# A helical minibinder against ribosome-binding factor A

The starting design is a 64-residue minibinder with two helices, and it has no reliably predicted position on its target, ribosome-binding factor A from an Acidobacteriota bacterium. Every structure and outcome here is computed, and binding has not been measured.

Target sequence: MLMPAPPHRHERLSDQVRDEVAELVAAELKDPRIGLATVTGVELSPDYRHVLALVTVLGEAEEQKRTLEGLESAAGFVAHELARRLRLRRMPEVVFALDRDAQEAERVDALLREMKGKP

Starting binder sequence: DEEEIIKAMIRLAKNFREKVREVRRRIAKNNGNPRKAERFIPLLKRAFRRPLRRLIRRLREALA

A model of the two together, with the target as the first chain:
């Protein structure tokens, strides 16, 4: 039969997950490897079992790698907190990844701005 | 120089494919199971498609 009416239910949960992950990354993870990281987006699978958290990390490649390692080490804690706070039946699997596409998109946007409205 | 902007967008799309491959390697390496990485590929596509679609729309508005 047709899928259940997932759009606003899925969207609401995705928003909640994004907010909780952002708060955890900003304020509650204590790993010293985690530098200045910003959650730029979250994608939630339709069955709610997989969470992809996209982050930007300030710094050079080595600092980005170290931060990602710290976030990955904390992924179990983040999954546990998501399940608790959002009352999920099962802990989701959480994966962090660098958001390189946001940097490329910003580069294109900067190029458009430098044209200064020359259509 | 609409052609230059369009070429930049095409390059961005090609770079997306390279980034998916890279992230797939990192997810598999860190989780130790390549099948787990496959569960995340659709999420990576959605994460890239949303900002890319937004930029394409802005480009069309700038060229209109």
């Amino acid at each position: 039969m047709l899928m259940p009416a997932p759009p606003h239910r899925h969207e609401r949960l995705s928003d909640q997950v994004r907010d909780e992950v952002a708060e955890l990354v900003a304020a509650e993870l204590k790993d010293p490897r985690i530098g200045l990281a910003t959650v730029t987006g979250v994608e939630l699978s339709p069955d709610y079992r997989h969470v992809l958290a996209l982050v930007t990390v300030l710094g050079e490649a080595e600092e980005q790698k170290r931060t990602l390692e710290g976030l990955e080490s904390a992924a179990g804690f983040v999954a546990h907190e998501l399940a608790r706070r959002l009352r999920l039946r099962r802990m989701p699997e959480v994966v962090f990844a660098l958001d390189r596409d946001a940097q490329e998109a910003e580069r294109v946007d900067a190029l458009l701005r430098e044209m200064k409205g020359k259509p | 120089d609409e052609e230059e902007i369009i070429k930049a967008m095409i390059r961005l799309a090609k770079n997306f494919r390279e980034k998916v491959r890279e992230v797939r390697r990192r997810i598999a390496k860190n989780n130790g199971n390549p099948r787990k990485a496959e569960r995340f590929i659709p999420l990576l596509k959605r994460a890239f498609r949303r900002p890319l679609r937004r930029l394409i729309r802005r480009l069309r508005e700038a060229l209109a």

## The binder's two helices

Step 1. What do the binder replacements p.Met9Tyr, p.Ala47Gln and p.Phe48Leu do?

Result: The variant ranks lower than the start and is dropped. Neither can be placed reliably, so contacts cannot explain the difference.

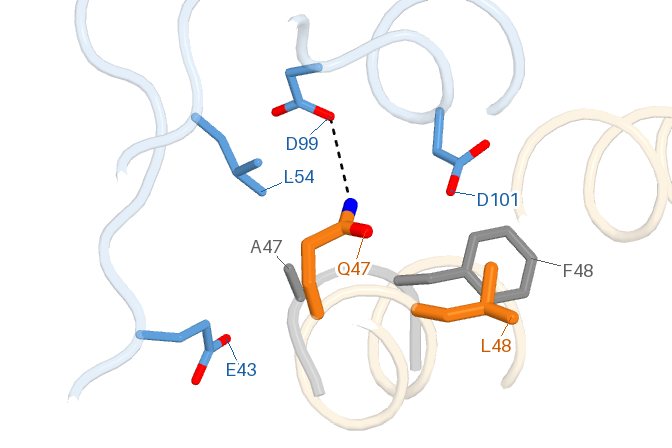
Replacements p.Ala47Gln and p.Phe48Leu (old side chains gray, new orange) with target Glu43, Leu54, Asp99 and Asp101 (blue). Dashes in these pictures mark polar contacts in a single prediction; some don't hold up in repeat predictions, and the text doesn't count them.

Step 2. How do p.Lys19Thr, p.Val23Ile and p.Pro51Arg fare?

Result: They are predicted to strengthen binding greatly and are kept. In the now defined complex, Thr19 and Ile23 on the binder's first helix respectively hydrogen-bond to target Arg100 and rest against target Ala97. On the second, Arg51 forms a salt bridge with target Asp99. Removing proline may also steady that helix, but no replacement can be credited alone.

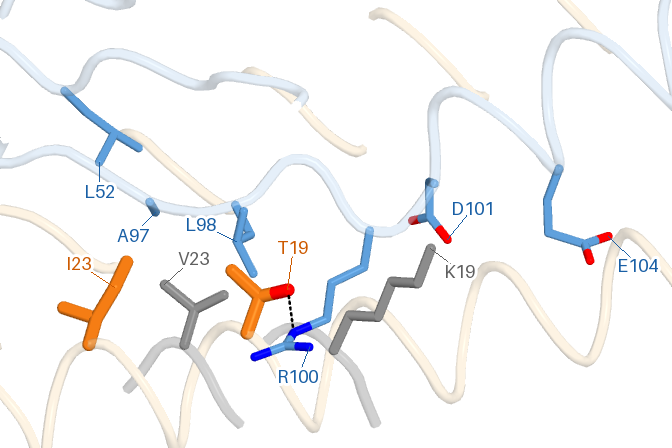
Replacements p.Lys19Thr and p.Val23Ile with target Ala97 and Arg100.

Step 3. What follows from p.Asn15Asp, p.Phe40Arg, p.Phe48His and p.Ala62Leu?

Result: This set ranks far lower than the best design so far and is discarded, its placement uncertain. Binder Phe40 had covered target strand residues including Leu52 and Val95, while binder Asn15 had hydrogen-bonded to target Asp101. The new charges plausibly suit neither site. The other two positions had made little contact.

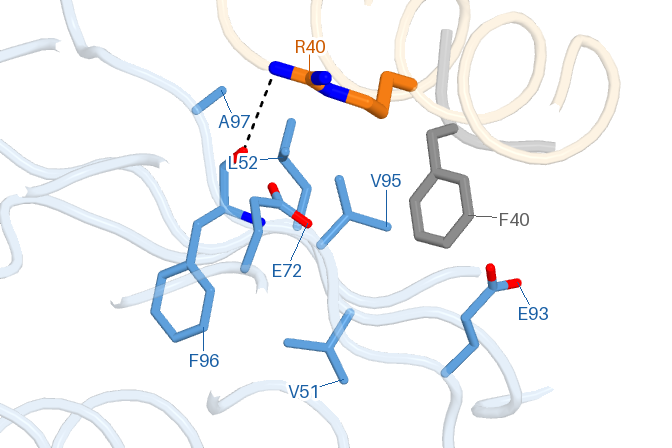
Replacement p.Phe40Arg with target Val51, Leu52, Glu93 and Val95.

Step 4. What about p.Leu12Phe, p.Thr19Ser, p.Ile23Tyr and p.Leu55Asp?

Result: Predicted binding is much weaker, no dependable complex emerges, and none is kept. Binder Leu55 had touched target Ala105 and Val108, a nonpolar patch probably ill suited to aspartate. The larger rings at binder positions 12 and 23 could also crowd the interface.

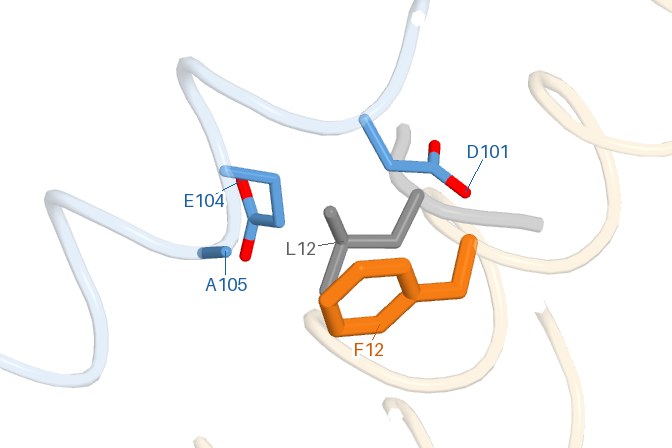
Replacement p.Leu12Phe with target Asp101, Glu104 and Ala105.

## The target's sheet and last helix

Step 5. How do p.Asp1Gly, p.Ala47Phe, p.Leu55Phe and p.Arg58Val compare?

Result: They are expected to enhance affinity and are carried forward. Where binder Ala47 met only target Glu43, phenylalanine also reaches Gly41, Leu54 and Asp99. Binder Phe55 retains leucine's partners, and Val58 trades a salt bridge with target Asp109 for contact with Val108 and Leu112. Binder Gly1 only grazes the target. Broader packing may explain the gain.

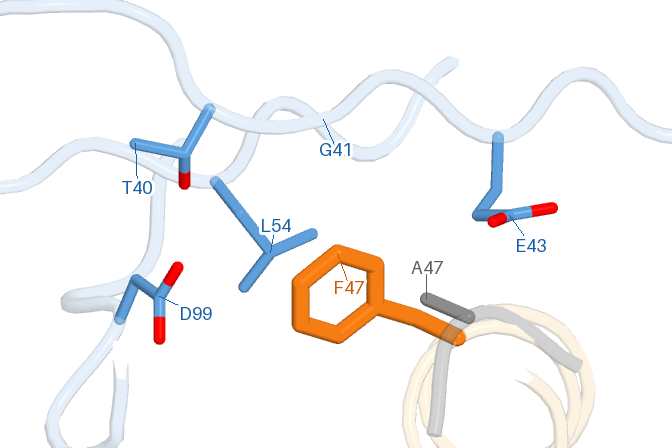
Replacement p.Ala47Phe with target Gly41, Glu43, Leu54 and Asp99.

Step 6. What happens with p.Glu18Arg, p.Leu43Val and p.Arg51Glu?

Result: The variant ranks far lower, cannot be placed with confidence and is set aside. Glutamate at binder position 51 would face target Asp99, plausibly turning attraction into repulsion. Valine may also be too short to reproduce binder Leu43's packing against target Glu43, Ser45, His50 and Leu52.

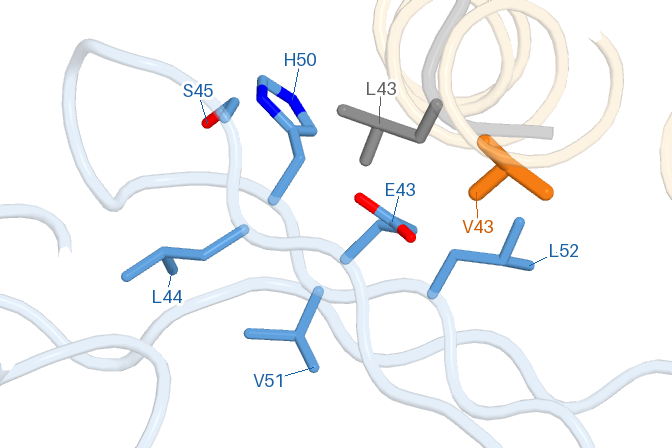
Replacement p.Leu43Val, laid onto the earlier design's pose, with target Glu43, Ser45, His50 and Leu52.

Step 7. What is the effect of p.Leu12Met and p.Val58Gly?

Result: The pair is predicted to boost binding and is kept. Binder Met12 extends leucine's contact with target Asp101 to Glu104 and Ala105. Binder Gly58 gives up valine's packing, but binder Ile5 now meets the same target Val108 and Leu112, suggesting that the first helix settles closer.

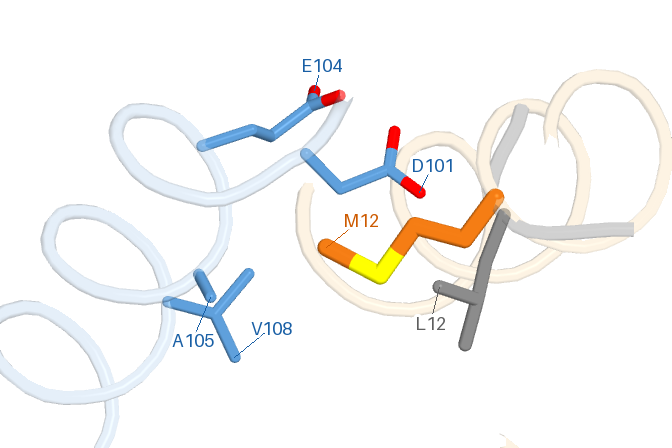
Replacement p.Leu12Met with target Asp101, Glu104 and Ala105.

## The charged rim

Step 8. Where do p.Glu4Arg, p.Leu44Val, p.Arg54Glu and p.Glu61Met lead?

Result: They are expected to reduce affinity and are dropped. Binder positions 54 and 61 lose salt bridges to target Asp109 and Lys116, apparently outweighing a new one from binder Arg4 to target Glu114. Binder Val44 still touches target Leu52.

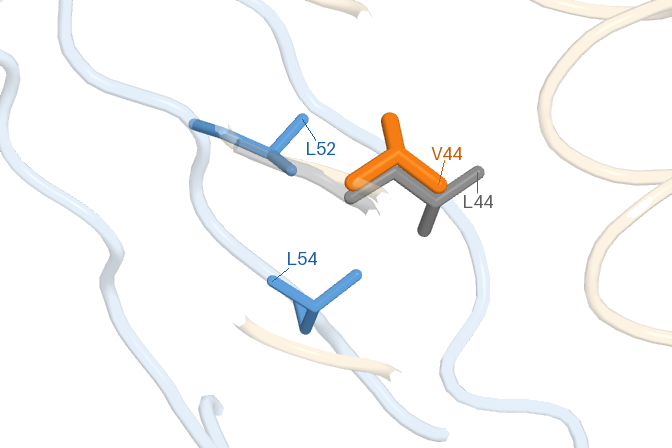
Replacement p.Leu44Val with target Leu52 and Leu54.

Step 9. How does the design respond to p.Glu22Asp, p.Arg39Ser and p.Arg50Met?

Result: Its rank is essentially unchanged, and the best design so far stands. Salt bridges to target Arg100, Glu93 and Glu43 disappear, while binder Ser39 gains a hydrogen bond to target His50. Those bridges may contribute little overall.

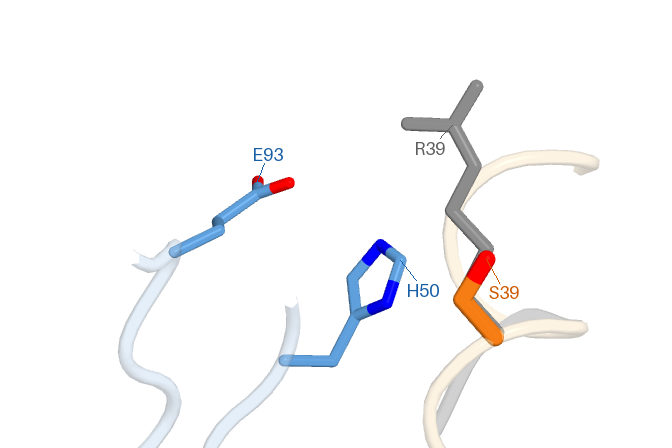
Replacement p.Arg39Ser with target His50 and Glu93.

Step 10. What comes of p.Leu44Ala, p.Arg46Glu, p.Arg51Lys and p.Gly58Arg?

Result: The variant is predicted to bind more weakly and is not kept. Binder Ala44 scarcely reaches target Leu52, and binder Glu46 loses arginine's salt bridge to target Glu43 and hydrogen bond to the target's Leu44 backbone. Binder Lys51 and Arg58 both pair with target aspartates, seemingly without compensating.

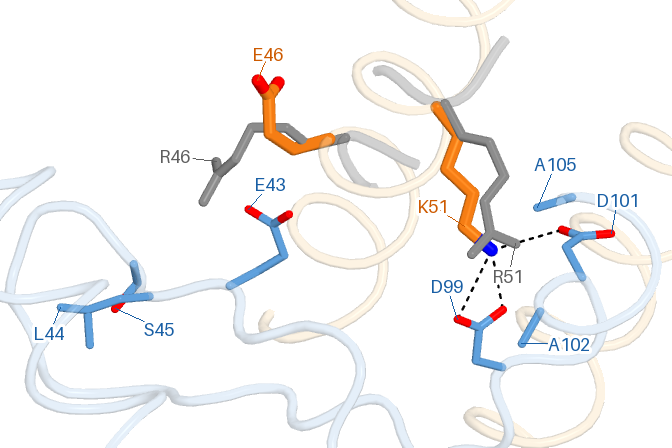
Replacements p.Arg51Lys and p.Arg46Glu with target Glu43, Leu44, Asp99 and Asp101.

## The sheet face and its neighbors

Step 11. What do p.Asn15Asp, p.Glu22Tyr, p.Leu43Gln and p.Gly58Gln do?

Result: They are predicted to diminish binding sharply and are discarded. Binder Asp15 puts a negative charge beside target Asp101, formerly a hydrogen-bond partner, and binder Tyr22 loses the bridge to target Arg100. Binder Gln43 gains backbone hydrogen bonds but makes a packed position polar. Repulsion probably contributes to the loss.

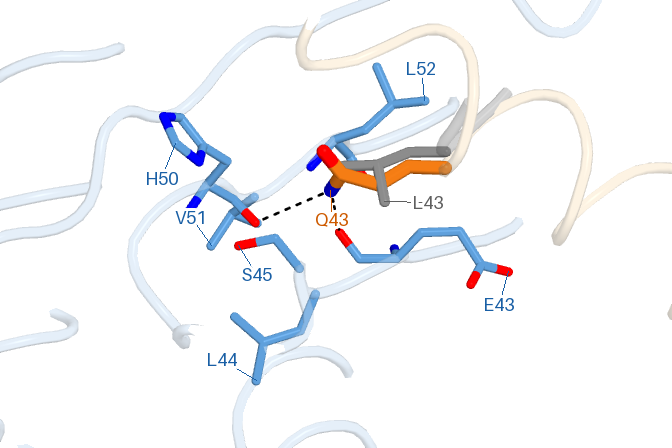
Replacement p.Leu43Gln with target Glu43, Ser45, His50 and Leu52.

Step 12. How do p.Glu2Ser, p.Glu22Leu, p.Phe40Val and p.Arg54Val fare?

Result: The set ranks lower and is dropped. Binder Phe40 had spanned target His50, Val51, Leu52, Glu93 and Val95, whereas valine reaches only Val95. Salt bridges to target Arg100 and Asp109 also vanish, so the cause may be shared.

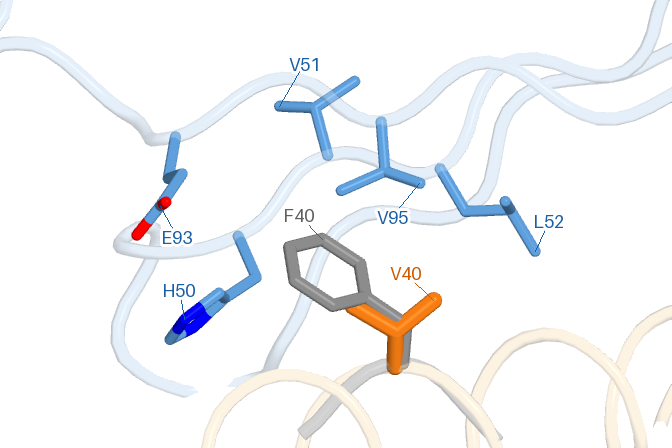
Replacement p.Phe40Val with target His50, Leu52 and Val95.

Step 13. What about p.Arg26Glu, p.Phe40Arg, p.Arg54Asn and p.Phe55Met?

Result: Weaker binding is predicted, and none is kept. Of the ring's target partners, binder Arg40 retains only Val95. Binder position 26 lets go of target Leu68 and Glu72, and position 54 of target Asp109. Binder Met55 preserves its packing, making it a less likely cause.

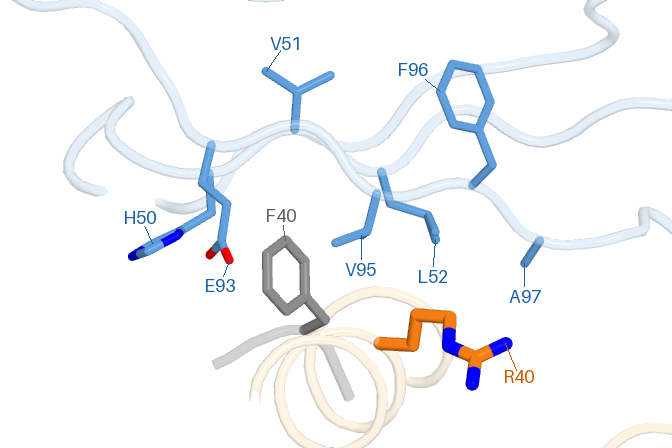
Replacement p.Phe40Arg with target His50, Leu52, Glu93 and Val95.

Step 14. What happens when p.Phe40Arg comes with p.Arg46Leu and p.Phe55His?

Result: This combination ranks far lower and is set aside. Binder Arg40 finds target Glu72 and the Phe96 backbone but again forfeits most of the ring's packing. Binder Leu46 loses arginine's polar bonds, and His55, though hydrogen-bonded to target Asp109, brings polarity against target Val108. The new bonds appear to be poor substitutes.

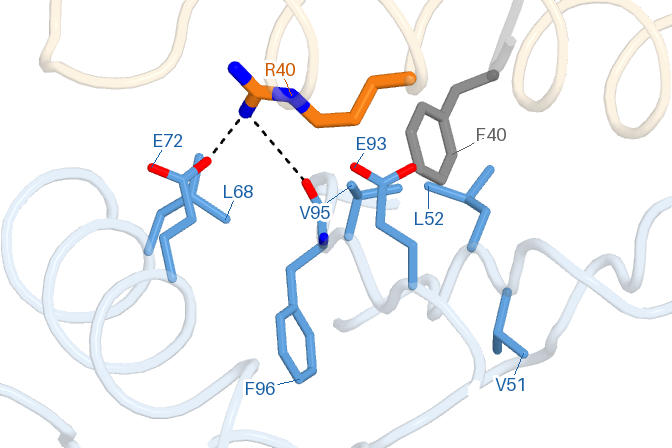
Replacement p.Phe40Arg with target Glu72, Val95 and Phe96.

Step 15. What follows from p.Glu4Gln, p.Arg26Ser and p.Leu43Met?

Result: Expected affinity stays about level, so the best design so far remains. Binder Met43 keeps leucine's partners and adds target Leu44 and Val51. Binder Ser26 exchanges arginine's packing and salt bridge for a hydrogen bond to target Glu72. Gains and losses may cancel.

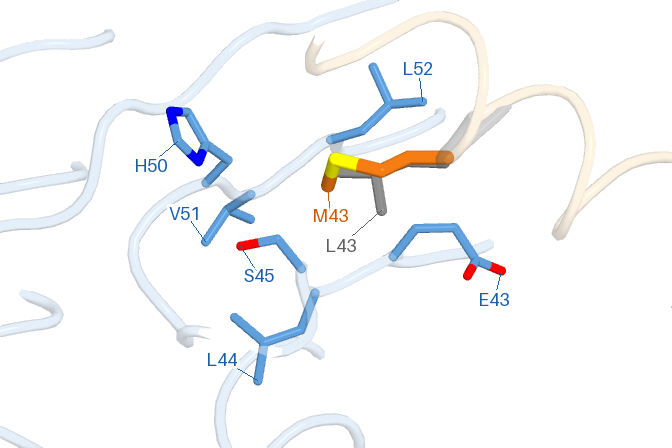
Replacement p.Leu43Met with target Leu44, His50, Val51 and Leu52.

## The first helix's contact face

Step 16. What is the effect of p.Ile5Val and p.Asn15Lys?

Result: The pair is predicted to weaken binding and is dropped. The shorter binder Val5 keeps target Leu111 and Leu112 but loses Val108. Binder Lys15 forms a salt bridge with target Asp101, yet it and binder Thr19 lose their hold on target Arg100. Either replacement could be responsible.

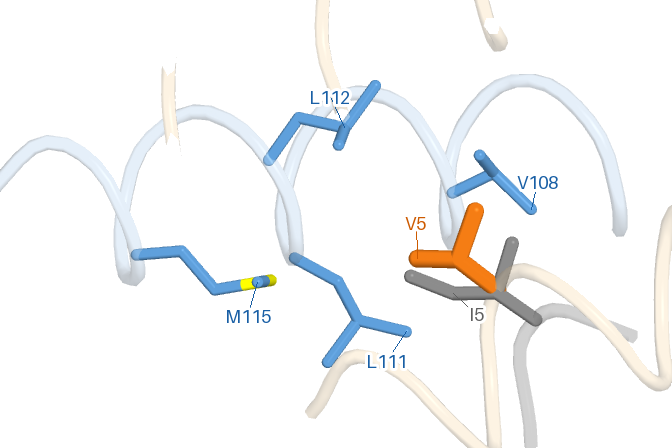
Replacement p.Ile5Val with target Val108, Leu111 and Leu112.

## The whole interface

The best design overall comes from step 7. It ranks far higher than the start, has a confidently predicted interface, and carries p.Asp1Gly, p.Leu12Met, p.Lys19Thr, p.Val23Ile, p.Ala47Phe, p.Pro51Arg, p.Leu55Phe and p.Arg58Gly.

Final binder sequence: GEEEIIKAMIRMAKNFRETVREIRRRIAKNNGNPRKAERFIPLLKRFFRRRLRRFIRGLREALA

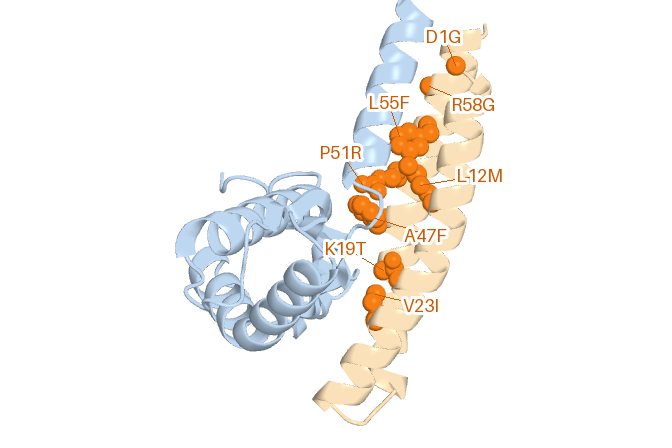
The final complex, with the target pale blue, the binder pale orange and side chains that differ from the start as orange spheres.

Because replacements always come in groups, preferences at single positions are inferences. The predictions favor large nonpolar side chains against the target's sheet: binder Phe40, Leu44 and Phe47, with leucine or methionine at 43. Along the target's last helix they favor binder Ile5, Met12 and Phe55, while position 58 can do without a side chain.

Around these patches, they favor binder Arg46, Arg51 and Arg54 facing target Glu43, Asp99 and Asp109, and neutral polar Asn15 and Thr19 beside the target's Arg100 and Asp101 loop. Salt bridges from binder positions 22, 39 and 50 appear more dispensable. The changes to avoid, on these predictions, are acidic side chains facing the target's acidic residues, a small or charged residue at binder position 40, and polar residues at 43 or 55.